Interviewer: The target is an acyl carrier protein from Tistrella, from a family that carries growing acyl chains in fatty acid synthesis, and the binder is a nanobody. What are the two sequences?

Designer: Residues are numbered sequentially along each chain, so the nanobody numbers follow no antibody scheme.

Target sequence: MTTTETWQRAISDWIVENYRRRHGGDPGPVDLDTDIIESRILDSLSIMNFVAFLEELVEREIDIAKIDIENMRTIRRIRDGVLGEVA

Starting nanobody: QVQLQESGGGLVQAGGSLRLSCAASGTIPSDSFTGWYRQAPGKEREFVAAIYSDGTTDYADSVKGRFTISRDNAKNTVYLQMNSLKPEDTAVYYCAVVHLDYGVMELNSYWGQGTQVTVSS

Structure prediction before any mutation:
């Protein structure tokens, strides 16, 4: 499994577990193109915890003031935009 | 618009305590969190602690057990109680409010000017 595929799985697992903690049930299938922001699967109260998780995953700091939420709407966008800058 | 003012920083000996305050003016969005970040010279800004609108708190591993975040809704103020301070806690501490505006799909962050904390050995 490539580093990118490992990150995709870790991101998906985190999102589902966070949803369970916040809302008490499953969000349903979260695929690569599910809009996790507009659907409220990843809500505004969880955004900073998610950014902290991403920082740990890629082992670098992510500047919250420079985040463009459009790059966080789907796992595909996160993979290619936010995390792609690491490689 | 939210305006933030930090206070309570200063010089303290290692093992000492400080209490930082973050007073907010204006309306804080209901789906926001308020947090503390810090930046030491030559380092990037790092997360310290957050308190969410539902009262949930979170802490960086490096400060767990030593720092406590709290909120006084009547004063529109968030506090960071810092105990057992170490020289590595030396930094400028920033208060921030973060809110996802679903109307325009923008992540908004509002930052104070920072307050210096210096911990001498």
């Amino acid at each position: 499994m490539t580093t990118t595929e490992t990150w995709q799985r870790a991101i998906s697992d985190w999102i589902v577990e966070n949803y369970r903690r916040r809302h008490g049930g499953d969000p349903g299938p979260v695929d690569l193109d599910t809009d996790i922001i507009e659907s409220r699967i990843l809500d505004s109260l969880s955004i900073m915890n998610f950014v902290a998780f991403l920082e740990e995953l890629v082992e670098r700091e992510i500047d919250i003031a420079k985040i463009d939420i459009e790059n966080m709407r789907t796992i595909r966008r996160i993979r290619d935009g936010v995390l792609g800058e690491v490689a | 618009q939210v305006q933030l003012q930090e206070s309570g920083g200063g010089l303290v000996q290692a093992g000492g305590s400080l209490r930082l305050s973050c007073a907010a003016s204006g309306t804080i969005p209901s789906d926001s969190f308020t947090g503390w970040y810090r930046q030491a010279p030559g380092k990037e800004r790092e997360f310290v602690a957050a308190i969410y609108s539902d009262g949930t708190t979170d802490y960086a591993d490096s400060v767990k057990g030593r720092f406590t975040i709290s909120r006084d809704n009547a004063k529109n103020t968030v506090y960071l109680q810092m105990n057992s301070l170490k020289p590595e806690d030396t930094a400028v501490y920033y208060c921030a409010v973060v809110h996802l505006d679903y109307g325009v799909m923008e992540l908004n962050s509002y930052w104070g000017q920072g307050t210096q904390v210096t911990v001498s050995s």

Interviewer: Where does the nanobody sit, and how far can we trust the picture?

Designer: It covers target helix residues such as Ser44, Leu45, Ile47, Met48 and Ile69, plus the loop around Ile37. Greasy side chains dominate, with the target's Arg22 and Arg40 nearby. On the binder, Tyr52 in CDR2 and Val98, Leu100, Tyr102, Met105 and Leu107 in CDR3 make much of the contact. The structures are modelled, and every verdict on binding is a prediction computed from the modelled interface, not a measurement.

Interviewer: The first variant carries two CDR3 mutations, Y102R and L107Y. How does it fare?

Designer: The modelled interaction gets weaker, so the parent stays. In the parent, Tyr102 lies against the target's Ile37 and Arg40, while Leu107 sits among Ile47, Ile67 and Ile69. The variant's pose is too uncertain to read new contacts. Arg102 may suffer from bringing positive charge towards the target's Arg40, but the two mutations can't be separated here.

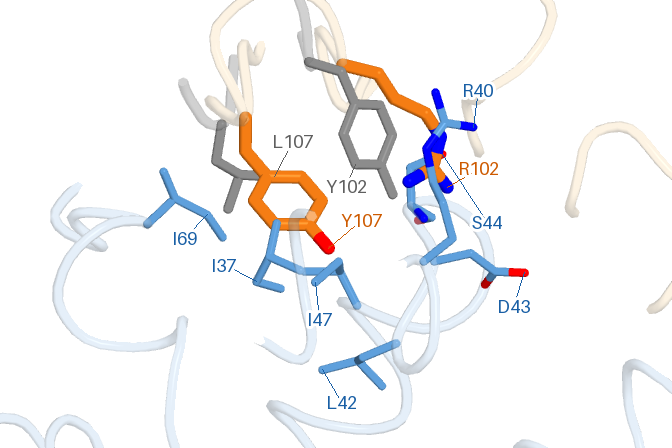
Y102R and L107Y laid onto the earlier pose, with the old side chains gray, the new ones orange, and target residues Ile37, Arg40, Ser44, Ile47 and Ile69 among those in blue. Throughout, dashed lines are the polar contacts of just the one model drawn; the discussion ignores those that don't recur across predictions.

Interviewer: Against that same parent, what do V98W and L107R do together?

Designer: They are predicted to be harmful, and the parent is kept. Val98 touches the target's Met48, and Leu107 has its three isoleucines. Again the model gives no dependable placement for the new side chains. A charged arginine probably suits that greasy patch poorly, though Trp98 could share the blame.

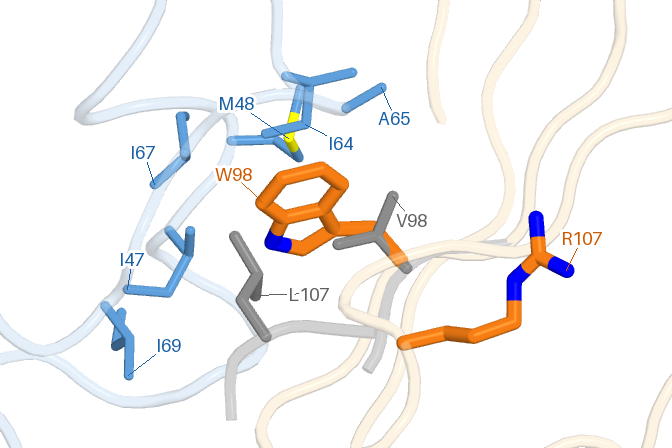
V98W and L107R laid onto the earlier pose, near target residues Met48, Ile47, Ile67 and Ile69.

Interviewer: Now L107Y is tried alone. What happens?

Designer: This variant is expected to reduce affinity, and the parent remains. With a single mutation, the drop belongs to position 107. Leucine is wholly greasy, like the target's Ile47, Ile67 and Ile69 around it; tyrosine adds a polar hydroxyl, which may lack a good partner in this parent. The uncertain pose can't confirm that.

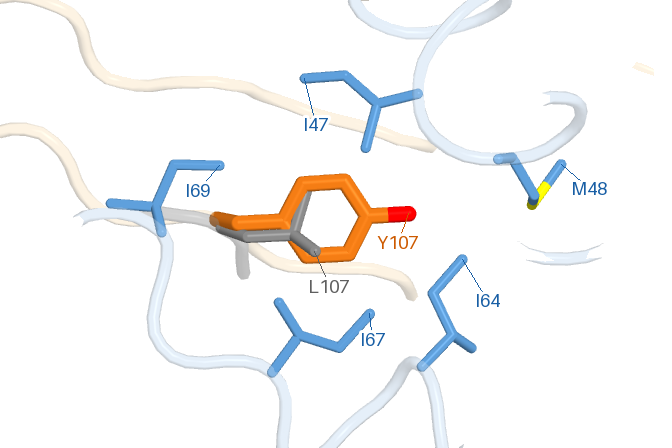
L107Y in CDR3, with target residues Ile47, Met48, Ile64, Ile67 and Ile69.

Interviewer: And V98F, also alone?

Designer: It is predicted to be harmless, with the modelled interface essentially unchanged, so the parent is not replaced. Val98 leans on the target's Met48; Phe98 leans on Ile64 instead. Meanwhile Leu107 loses Ile47 and Trp111 loses Ile64. The larger ring seems to trade contacts rather than add to them.

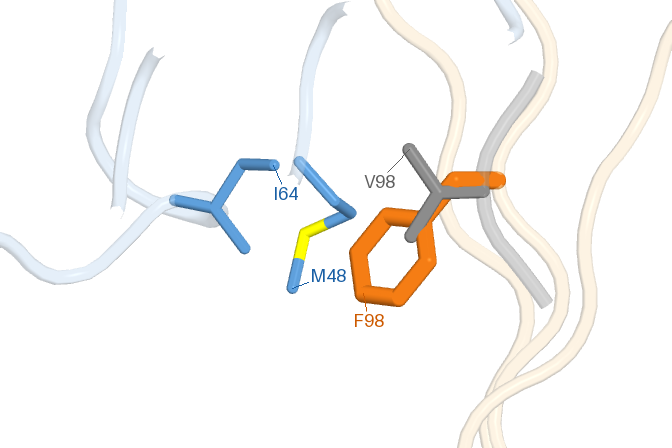
V98F in CDR3, with target residues Met48 and Ile64.

Interviewer: In CDR2, Y52W swaps one aromatic residue for another. What is its effect?

Designer: The modelled interface improves, and this variant becomes the new parent. Tyr52 touches the target's Leu45 and hydrogen-bonds to Asn49. Trp52 gives up that bond, keeps Leu45 and adds contact with Asp43. The whole pose shifts: Phe47 now reaches Leu45 and Asp58 forms a salt bridge with Arg22, while Phe33 and Tyr37 leave Met48. The larger aromatic surface may favor this new arrangement.

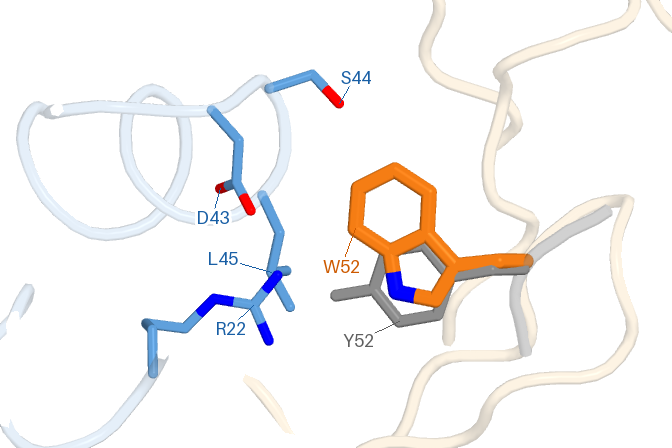
Y52W in CDR2, with target residues Arg22, Asp43, Ser44 and Leu45.

Interviewer: From that parent, F33D in CDR1 is paired with W52F in CDR2. Does the pair help?

Designer: Yes, it is expected to enhance affinity, and it is carried forward. Phe33 rests on the target's Ser44 and Leu45; Asp33 still touches Leu45 and hydrogen-bonds to its backbone, despite lying near the like-charged Asp43. Phe52 keeps Trp52's contacts with Asp43 and Leu45 and adds Arg22. Tyr37 also gains Met48 and a hydrogen bond to Asn49, while Asp58 loses its salt bridge with Arg22. The new polar contacts may outweigh that loss, but neither mutation can claim the gain alone.

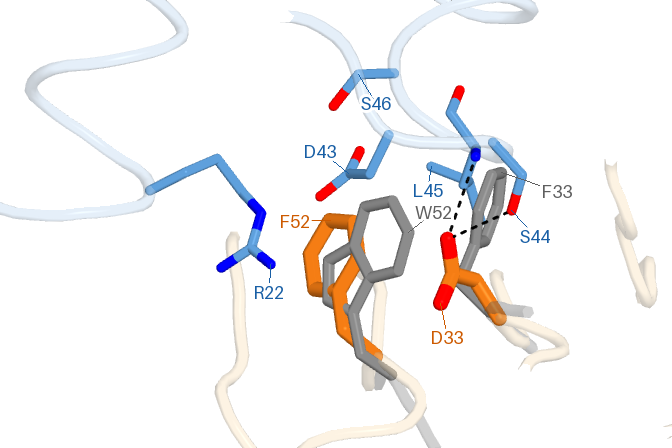
F33D and W52F, with target residues Arg22, Asp43, Ser44, Leu45 and Ser46.

Interviewer: Two tryptophans come in next, D58W and L107W. What do they do?

Designer: The modelled interaction gets much weaker, so they are dropped. In this parent Asp58 forms a salt bridge with the target's Arg21. Trp58 still touches Arg21 and Arg22 but has no charge to pair with them, a likely cost. Trp107 keeps Ile47, Ile64 and Ile69, gains Met48 and loses Ser44. Asp33 also loses its hydrogen bond to the backbone of Leu45. The pair leaves the blame shared.

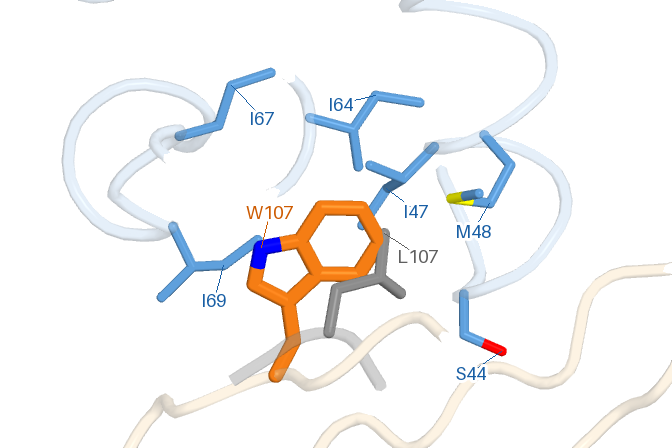
L107W, from the variant that also carries D58W, with target residues Ser44, Ile47, Met48, Ile64, Ile67 and Ile69.

Interviewer: What about D33L together with F52E?

Designer: That variant is predicted to be strongly harmful, and the parent holds. Leu33 gathers more greasy contact, touching the target's Ser44, Leu45 and Met48, but loses Asp33's hydrogen bond to the backbone of Leu45. Glu52 gains a salt bridge with Arg22, yet sits near the negative Asp43, which probably offsets some of the benefit. The pose also shifts, and Tyr37 loses Asn49. The two effects aren't isolated.

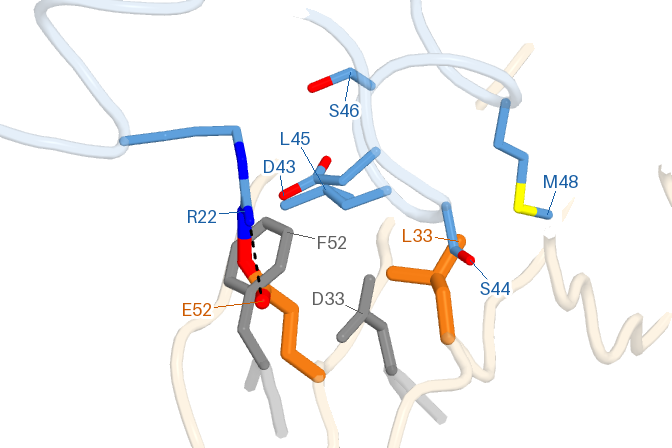
D33L and F52E, with target residues Arg22, Asp43, Ser44, Leu45, Ser46 and Met48.

Interviewer: Three mutations arrive at once: D54E, V98S and Y102H. How do they score against the parent?

Designer: The modelled interface deteriorates, so they are not kept. On paper the contacts look good: Glu54 makes a salt bridge with the target's Arg22, and Ser98 hydrogen-bonds to Ser44 and to the backbone of Leu45. His102 keeps Ile37 and Arg40. But Ser98 no longer touches Leu45 or Met48 through greasy surface, and that loss may matter more. No single mutation is isolated.

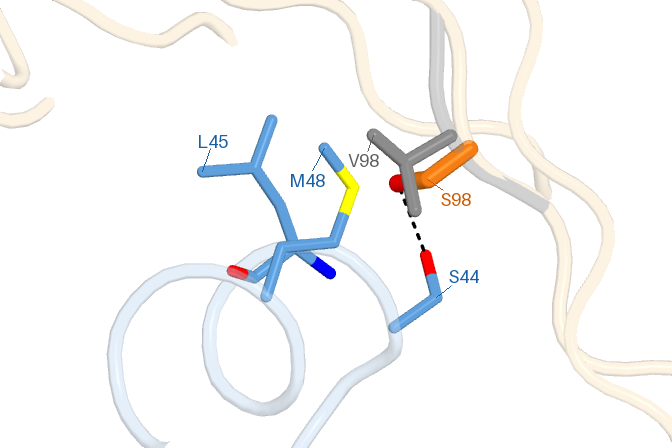
V98S, from the variant that also carries D54E and Y102H, with target residues Ser44, Leu45 and Met48.

Interviewer: Here V98F and L107Y return, now joined by G103R, in the current parent. What is the result?

Designer: The modelled interaction gets stronger, and this variant becomes the parent. Phe98 keeps Val98's neighbors, Ser44, Leu45 and Met48 on the target, and its backbone hydrogen-bonds to Ser44. Tyr107 keeps Ser44, Ile47 and Ile69, and its side chain hydrogen-bonds to the backbones of Ser44 and Met48. So its hydroxyl may now have the partners it lacked in the starting pose. Arg103 makes no steady contact, so its part is unclear, and the gain belongs to the trio.

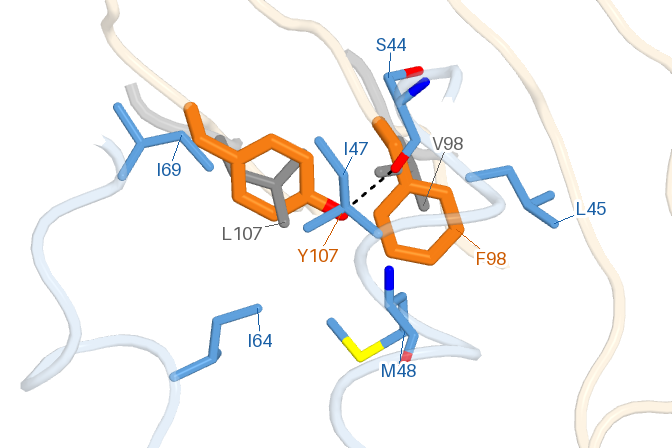
V98F and L107Y, from the variant that also carries G103R, with target residues Ser44, Leu45, Ile47, Met48, Ile64 and Ile69.

Interviewer: Next come F52Y, Y59D and F98Y. What changes?

Designer: Predicted affinity falls sharply, and the parent stays. Yet the contacts barely show why. Tyr52 still touches the target's Arg22, Asp43 and Leu45, and Tyr98 keeps all of Phe98's contacts. Asp59 loses only a light touch on Arg21. The added hydroxyls at 52 and 98 might be poorly accommodated, but the contacts don't establish it.

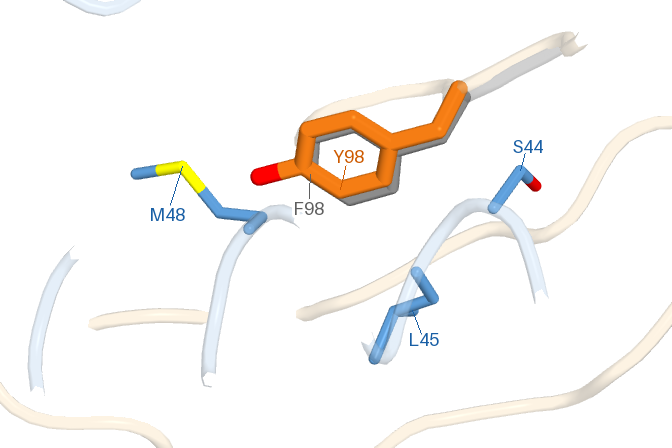
F98Y, from the variant that also carries F52Y and Y59D, with target residues Ser44, Leu45 and Met48.

Interviewer: In CDR1, D33E keeps the charge and G35A adds a methyl group. Is that tolerated?

Designer: No, the pair is predicted to be very harmful, so the parent is retained. Asp33 hydrogen-bonds to the target's Ser44 and to the backbones of Ser44 and Leu45. Glu33 loses all of those bonds and keeps only its contact with Leu45. Its longer side chain probably fits less well, even with the same charge. Ala35, like Gly35, only grazes Leu45, but its share can't be ruled out.

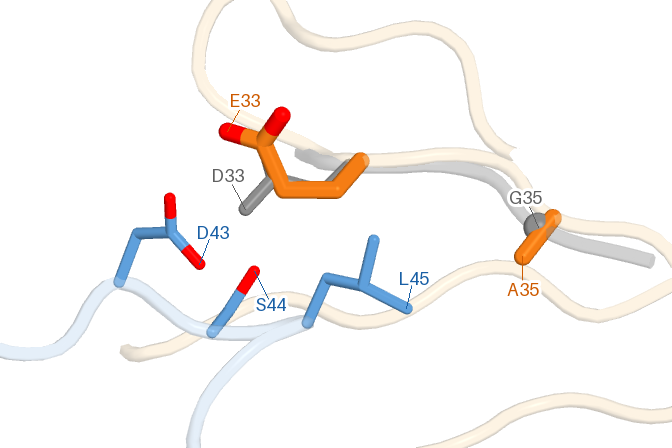
D33E and G35A in CDR1, with target residues Asp43, Ser44 and Leu45.

Interviewer: T34Y is a single mutation beside that aspartate. Does it matter?

Designer: Hardly. It is predicted to be harmless, leaving affinity about level, and the parent is unchanged. Thr34 and Tyr34 both make only slight contact with the target's Leu45, so this position probably contributes little.

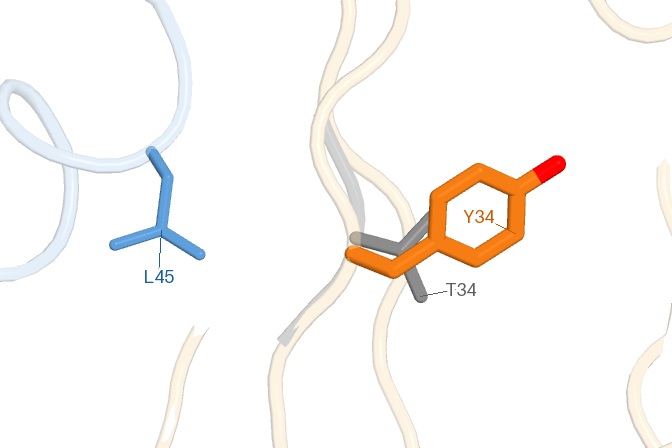
T34Y in CDR1, with target residue Leu45.

Interviewer: What do F52P and Y107K do?

Designer: The modelled interface deteriorates badly, and the pair is rejected. Phe52 covers the target's Arg22, Asp43 and Leu45; Tyr107 holds Ser44, Ile47, Ile69 and the backbone of Met48. The variant's pose is unreliable, so the replacements can't be traced. Proline removes an aromatic ring and lysine puts charge beside isoleucines, so either could plausibly hurt.

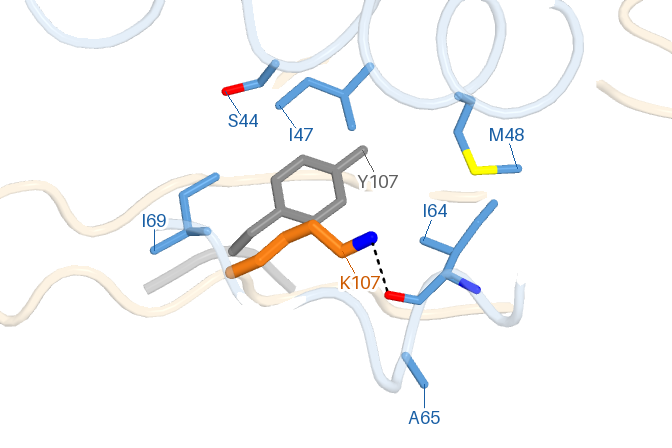
Y107K, from the variant that also carries F52P, with target residues Ser44, Ile47, Met48, Ile64, Ala65 and Ile69.

Interviewer: A50G and L100V both trim side chains. What follows?

Designer: This variant is expected to enhance affinity, and it becomes the parent. Gly50 touches the target's Leu45 less than Ala50 does, but Phe47 now reaches Leu45. Val100 settles on Ser44, where Leu100 made only loose contacts. Met105 loses Glu38. Smaller side chains may let their neighbors fit more closely, though the two mutations aren't separated.

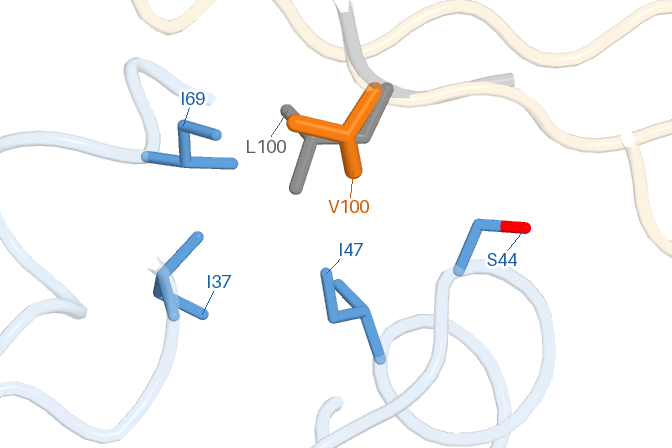
L100V, from the variant that also carries A50G, with target residues Ile37, Ser44, Ile47 and Ile69.

Interviewer: Y107L puts the original leucine back into the current parent. How does it do?

Designer: The modelled interaction gets far weaker, so Tyr107 stays. Leu107 still touches the target's Ser44 and Ile69, but loses Ile47 and the hydrogen bonds to the backbones of Ser44 and Met48. Leucine has no polar group to make those bonds, which probably explains part of the drop. Contacts elsewhere go too: Tyr59 and Asp61 lose Arg21, and Trp111 loses Met48.

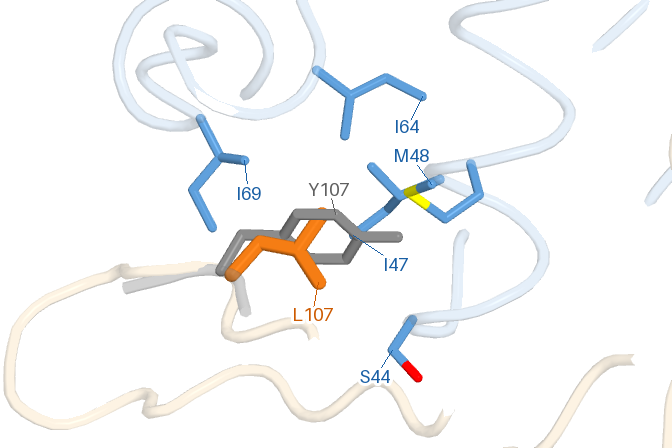
Y107L in CDR3, with target residues Ser44, Ile47, Met48, Ile64 and Ile69.

Interviewer: Which design stands as the overall best?

Designer: The parent formed by A50G and L100V. Relative to the start it carries F33D, A50G, Y52F, V98F, L100V, G103R and L107Y, and its predicted affinity is far better.

Final nanobody: QVQLQESGGGLVQAGGSLRLSCAASGTIPSDSDTGWYRQAPGKEREFVAGIFSDGTTDYADSVKGRFTISRDNAKNTVYLQMNSLKPEDTAVYYCAVFHVDYRVMEYNSYWGQGTQVTVSS

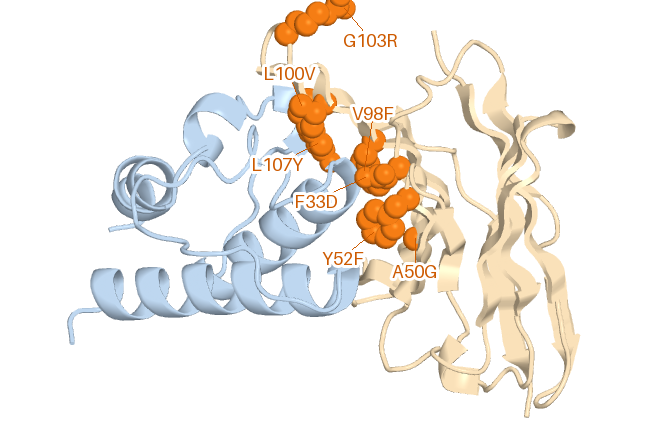
The whole final complex, with the target pale blue, the binder pale orange, and the side chains that differ from the start as orange spheres.

Interviewer: So what does this target want from a binder?

Designer: The predictions favor a mix of greasy cover and well-placed polar groups. At 107, tyrosine suits the final pose, bonding to the backbones of Ser44 and Met48 beside Ile47 and Ile69. It is context-dependent, though: the same residue is predicted to hurt in the starting design. Arginine, lysine and tryptophan there appear only in losing pairs.

At 33, a short acid fits, bonding around Ser44 and Leu45; leucine and glutamate both come in losing pairs. At 52, a flat aromatic residue covers Arg22, Asp43 and Leu45. Tryptophan beats tyrosine in the start, phenylalanine arrives in a winning pair, and glutamate and proline occur only in losing ones. At 98, phenylalanine covers Leu45 and Met48, but its benefit depends on context, and serine, tyrosine and tryptophan appear only in losing combinations.

Acids at 54, 58 and 61 face Arg21 and Arg22, so keeping negative charge there looks sensible. Tyr102 covers Ile37 and Arg40, and both variants that replace it lose, though never by that change alone. Small residues at 50 and 100 are favored as a pair, while 34 seems free to vary.

What to avoid is charge against the isoleucines, acids crowding Asp43 without compensating bonds, and trust in contact lists alone: some variants keep or gain contacts and are still predicted to bind worse.